Biochemist: How does a protein grip a site where aromatic loop residues lie between charged helices? The target is a rhodanese-like domain-containing protein from Adhaeribacter, and the design is a 68-residue minibinder.

Target: MKSLFVNLIFVAMLTVSGCAQSQNSSGGSRQDVNAMQAKELISEDKEMVILDVRTPEEFSEGHVTGATNLDFYAPDFEQQLERLGTTNTYLLYCASGNRSGKAASLMQNKGFKKIINSQAGYKELKQAAVHTK

Starting binder: PSLPEMYARMYSMPYMRHRMGRRAARERVPARGGTEEAEEEAEEEIRALDAEMDPIADGWLAFKAANA

This is the structural model for those sequences.
Amino acid sequence: MKSLFVNLIFVAMLTVSGCAQSQNSSGGSRQDVNAMQAKELISEDKEMVILDVRTPEEFSEGHVTGATNLDFYAPDFEQQLERLGTTNTYLLYCASGNRSGKAASLMQNKGFKKIINSQAGYKELKQAAVHTK
Amino acid sequence: PSLPEMYARMYSMPYMRHRMGRRAARERVPARGGTEEAEEEAEEEIRALDAEMDPIADGWLAFKAANA
């Protein structure tokens, strides 16, 4: 009976030590969100910069209102990122979440402080009633 | 030209080819009457173009990181 008590205490102490926040891999925060979470953030934060990392052709066919297009496939994508302020809050989206996820990782490595990656693509954001044009 | 400049030129061709291919796939939809079948075929073609381009873009970013 007493050994179960001792084992429970040791497990709790180990989990606390082993679960320390791993903050060394990023100088800021990254958050992955679904369509409804993205819609709420877009509505609430007027200072948030929305980055559409799709091709210019995709962007011209329809995009989130107020979004800036930075084509992830463009040869100069990283140079375009370097012109951005690293302390702003950015919300990234693409067609499926694949390109925006890669772009978010790149921005983390470049010291961007607040990154929100939409796992929902443009069509899902539009279906969730995010404003588009 | 330097090695990074040569790679930038090499990457620009598949980048531009990918953009042209996507545009052509979308333009075929109205040319085929805008049917659901035409839309589905264009989306499938676009998925294949993107799947081809993705590893090329990854390689370009990896090359730049190694030569920064």

Structural biologist: Two binder helices meet the target's loop from D71 to P75, while salt bridges reach its E57, E58, E78 and K102. Every structure and change in binding here is predicted, not measured.

Biochemist: Call the best binder so far the parent. Its E43 grazes target K123, and its K64 pairs with target E78 and hydrogen-bonds to the P75 backbone. True or false: with E43K and K64G, it binds less well.

Structural biologist: True, in the prediction. Binder K43 puts a like charge near target K123, and glycine gives up both bonds. Binder Y11 also loses its hold on the loop. Either mutation could be responsible.

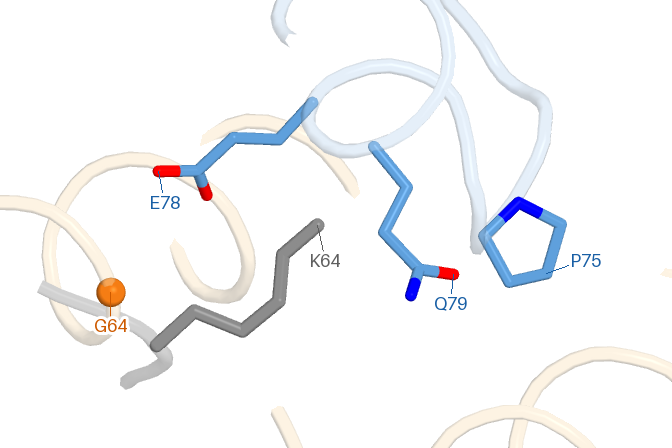
K64G near target P75, E78 and Q79, with the old side chain gray, the new orange and target residues blue. Here and below, any dashes link polar atoms that lie close in one sampled model; only those that persist from model to model count as bonds in the text.

Biochemist: Binder D50 brushes target Y73 and R99, and binder M53 rests against that tyrosine. Is the candidate with D50T and M53F a poorer binder?

Structural biologist: Yes, it is predicted to be far poorer. No reliable pose emerges, so crowding of target Y73 by the rigid phenylalanine is only a guess.

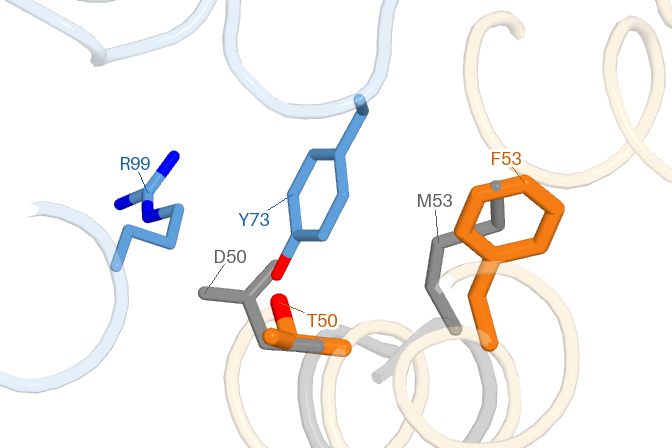
D50T and M53F laid onto the parent's pose, with target Y73 and R99.

Biochemist: Binder Y15 hydrogen-bonds to target D71 and lies against Y73, A74 and P75. Binder W60 touches that proline and bonds to its backbone. How does Y15W with W60M compare with the parent?

Structural biologist: It is expected to underperform. Binder W15 keeps the packing but loses the bond to target D71, and binder M60 makes no lasting contact. Both missing hydrogen bonds may matter.

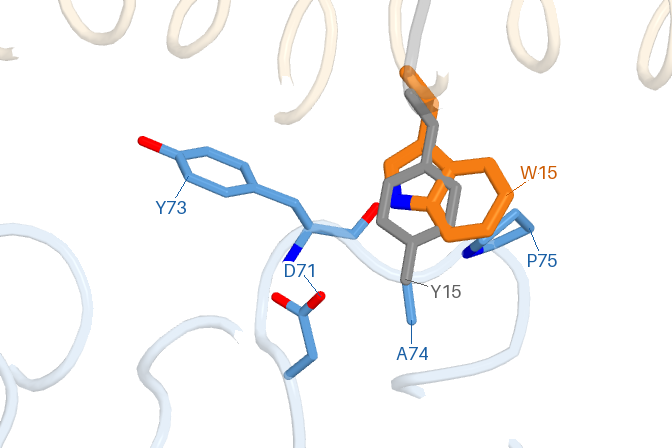
Y15W with target D71, Y73, A74 and P75.

Biochemist: Rate Y15W alone, replacing that same tyrosine, as positive, negative or null for affinity.

Structural biologist: Strongly negative, by prediction. Tryptophan still covers the loop, which suggests that tyrosine's hydroxyl bond to target D71, or its smaller ring, is important. The contacts don't explain why the double mutant suffers less.

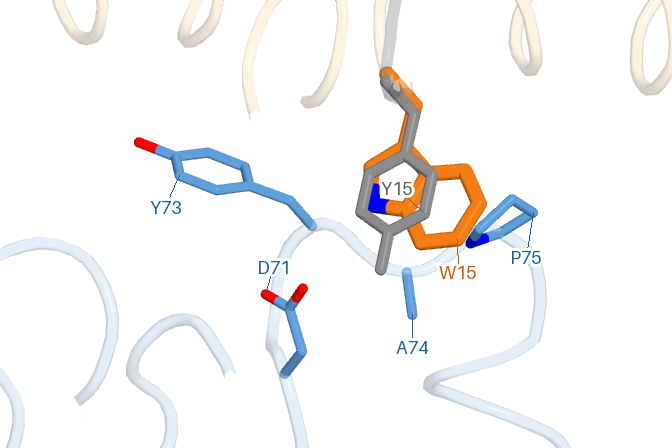
Y15W alone, with target D71, Y73, A74 and P75.

Biochemist: Binder Y11 bonds to the target's Y73 backbone and touches its P75, while binder K64 holds target P75 and E78. Do Y11W and K64N reduce affinity?

Structural biologist: Yes, computed affinity falls sharply. Binder W11 still touches target P75 but loses the backbone bond, and binder N64 offers target E78 a neutral hydrogen bond in place of a salt bridge. Either loss could contribute.

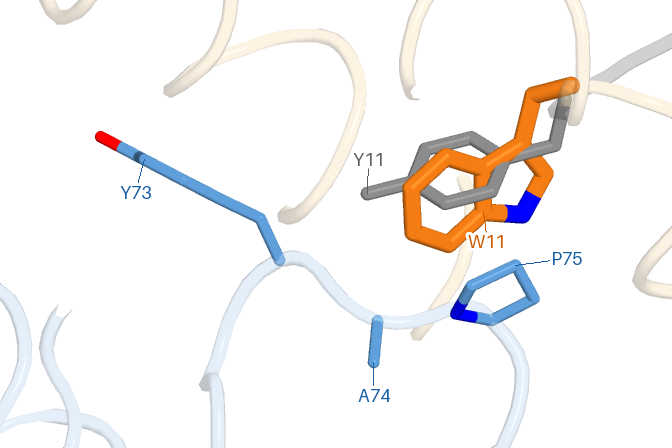
Y11W with target Y73, A74 and P75.

Biochemist: Binder R19 leans on target P56 and pairs with E57, and binder E43 skims target K123. I only have budget for improvements. Does R19Q with E43Q qualify?

Structural biologist: It doesn't; predicted binding goes down. Binder Q19 hardly reaches target E57, and binder Q43 has no stable partner. Losing arginine's charge and reach is a plausible cause, though the mutations aren't separated.

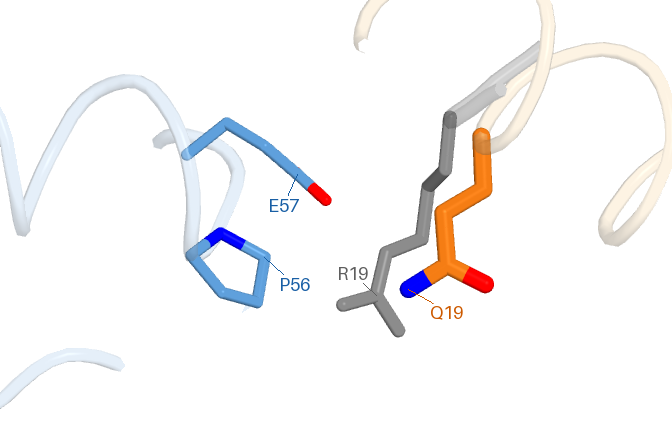
R19Q with target P56 and E57.

Biochemist: Take Y11F and R26K. The tyrosine bonds to the target's Y73 backbone, and the arginine just reaches target E61. True or false: this candidate binds less well.

Structural biologist: True, and the predicted drop is large. There is no trustworthy pose to inspect. Phenylalanine lacks the hydroxyl for that backbone bond, which may explain it, but R26K could share the blame.

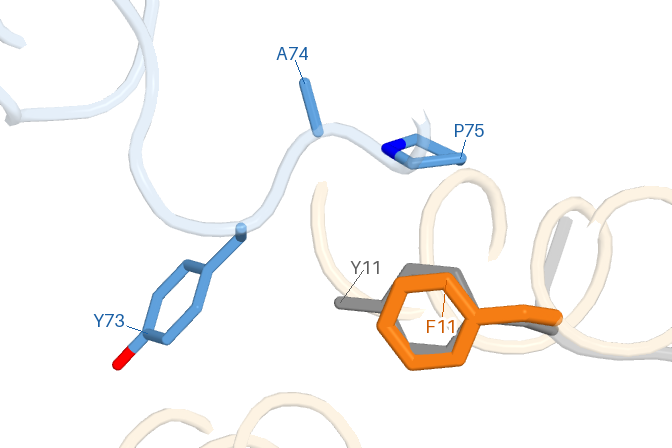
Y11F with target Y73, A74 and P75.

Biochemist: Binder L61 nestles against target F72 and E78, while binder D50 lightly touches target Y73 and R99. Do D50Q and L61I make a poorer binder?

Structural biologist: Yes, a much poorer one in the modelling, and its placement is uncertain. Isoleucine branches nearer the backbone and may fit badly. However, both candidates that replace binder D50 fare very poorly, so that aspartate may matter more than its contacts suggest.

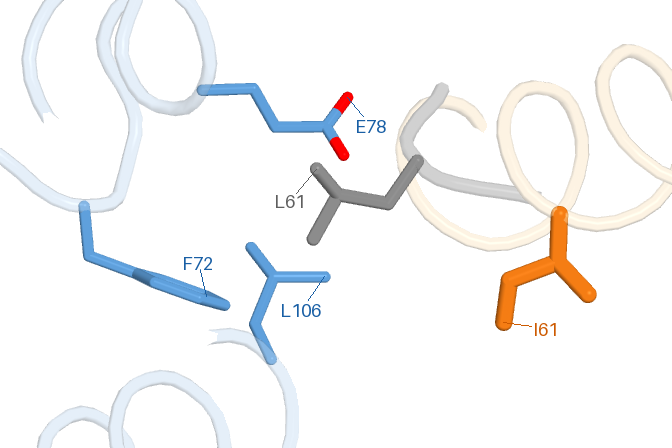
L61I laid onto the parent's pose, with target F72, E78 and L106.

Biochemist: Binder A57 sits against target Y73, whose backbone binder Y11 holds. Evaluate Y11R with A57R against the parent.

Structural biologist: It is predicted to underperform. Binder R57 lies against target F72 and Y73 and bonds to the F72 backbone. But binder R11 keeps only the contact with target P75, and binder D54 loses its bond to target N98. The gains apparently don't cover the losses.

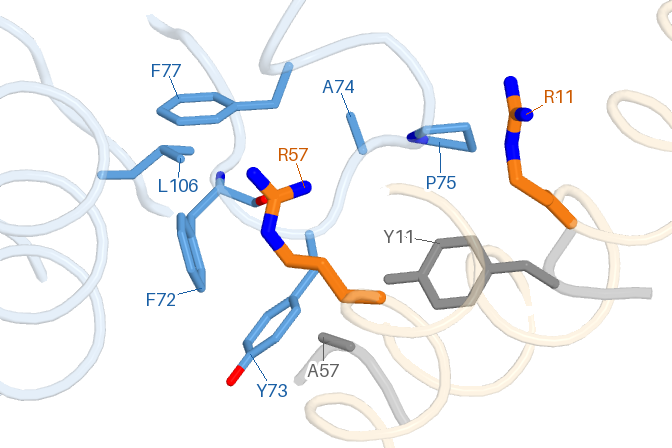
A57R and Y11R with target F72, Y73, A74, P75, F77 and L106.

Biochemist: Binder H18 touches target Y73, and binder P55 has no regular target contact. Are H18Y and P55E together positive, negative or null?

Structural biologist: Positive for predicted affinity, so this becomes the parent. Binder Y18 spans target T55 and Y73, and binder D54 gains a salt bridge to target K102, although binder W60 and K64 release target P75. The larger ring may fill the site better, or removing proline may steady the second helix.

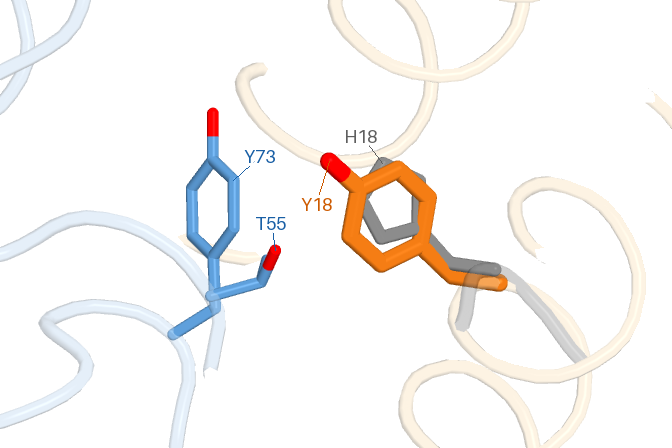
H18Y with target T55 and Y73.

Biochemist: Binder G21, in the first helix, has no consistent target contact. Does G21R reduce affinity?

Structural biologist: Yes, modelled affinity decreases. The arginine finds no target partner, and binder L61 loses contact with target F72, so the effect may be indirect.

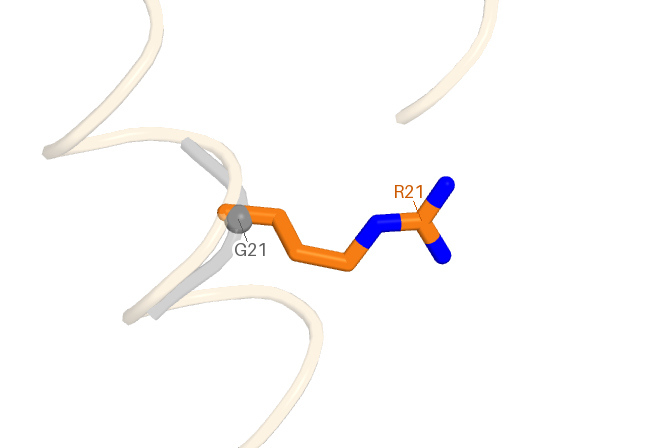
G21R, with no target residue close enough to draw.

Biochemist: Binder I46, in the second helix, also lacks a target partner. Does I46E earn a place in my budget?

Structural biologist: It doesn't; predicted binding is about flat, and the parent stays. Glutamate doesn't engage the target either, which probably explains the tolerance.

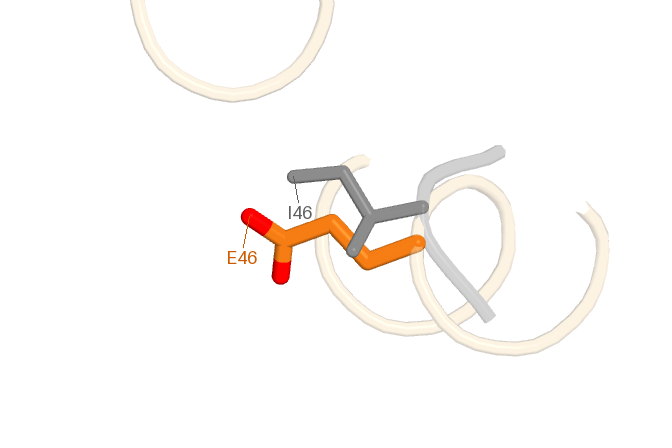
I46E, with no target residue near enough to show.

Biochemist: Binder R17 makes no sustained target contact. True or false: R17M weakens binding.

Structural biologist: False; it is expected to bind about as well, and isn't kept. Methionine also stays out of the interface, so this charge seems dispensable.

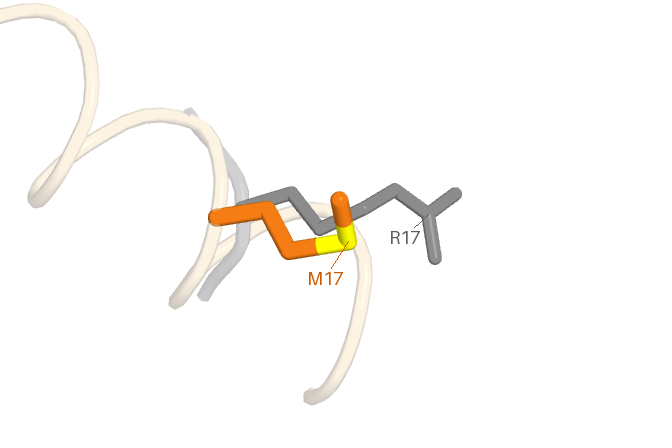
R17M, with no target residue within drawing range.

Biochemist: Binder R23 forms a salt bridge with target E57, while binder G59 has no settled contact. Is the candidate with R23L and G59N a poorer binder?

Structural biologist: Yes, poorer by prediction. Leucine rests against target E57 without pairing charges, and binder L61 slips off target F72. Either change might account for it.

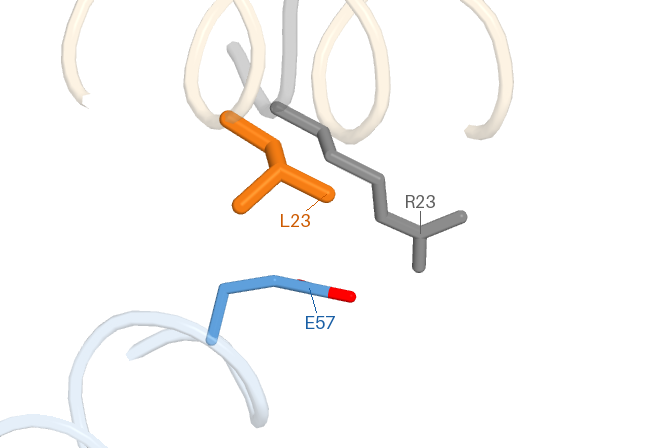
R23L with target E57.

Biochemist: Evaluate R23L alone, replacing that same partner of target E57.

Structural biologist: It is predicted to outperform the parent, and replaces it. Leucine again lies against target E57, the pose shifts, and binder R19 gains contact with target T55. The salt bridge from position 23 therefore looks unnecessary, and G59N is the likely liability in the previous pair.

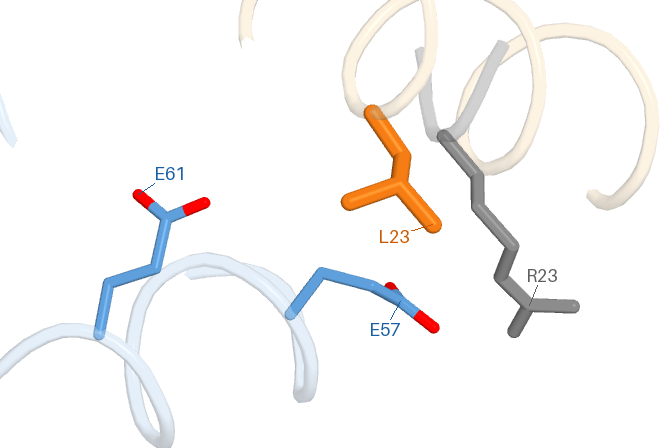
R23L with target E57 and E61.

Biochemist: Binder P14 and A24 sit in the first helix without persistent target contacts. How do you rate P14L with A24R?

Structural biologist: Positive for computed affinity, and both are kept. Neither new side chain engages the target. The pose shifts again, and binder R19 loses its packing against target T55 and E57 while keeping its salt bridge. Contacts don't explain the gain. Replacing proline may improve the helix, but A24R could also contribute.

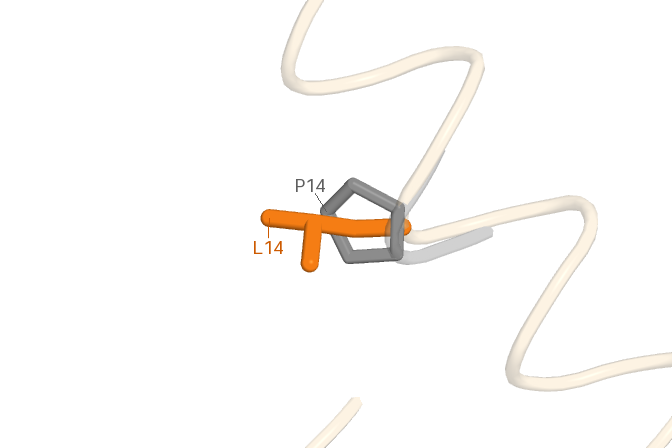
P14L, with no target residue close enough to draw.

Biochemist: Which design is best overall?

Structural biologist: That last candidate, carrying P14L, H18Y, R23L, A24R and P55E. It is predicted to bind far better than the start, with a confidently modelled interface.

Final binder: PSLPEMYARMYSMLYMRYRMGRLRARERVPARGGTEEAEEEAEEEIRALDAEMDEIADGWLAFKAANA

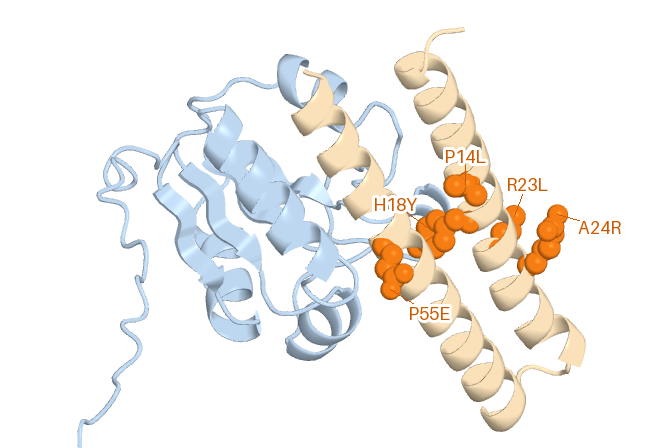
The whole final complex, with the target pale blue, the binder pale orange and side chains that differ from the start as orange spheres.

Biochemist: So what does this target want from a binder?

Structural biologist: The predictions favor tyrosines around its loop: binder Y11 bonding to the target's Y73 backbone, binder Y15 bonding to target D71, and binder Y18 covering target T55 and Y73. From the second helix, M53 and A57 give target Y73 a nonpolar surface, binder L61 meets target F72, and binder D54 links target Y73, N98 and K102.

Around that core they favor complementary charges, with binder R19, R22, E43, D58 and K64 facing target E57, E58, K123, K102 and E78, respectively. Binder position 23 does better with leucine, and replacing helical prolines may help, though that evidence comes only from pairs.

They disfavor tryptophan at binder position 15, arginine at 21 and probably asparagine at 59. The paired mutations also caution against replacing binder Y11, removing the charge of R19 or K64, or disturbing D50, M53 and L61.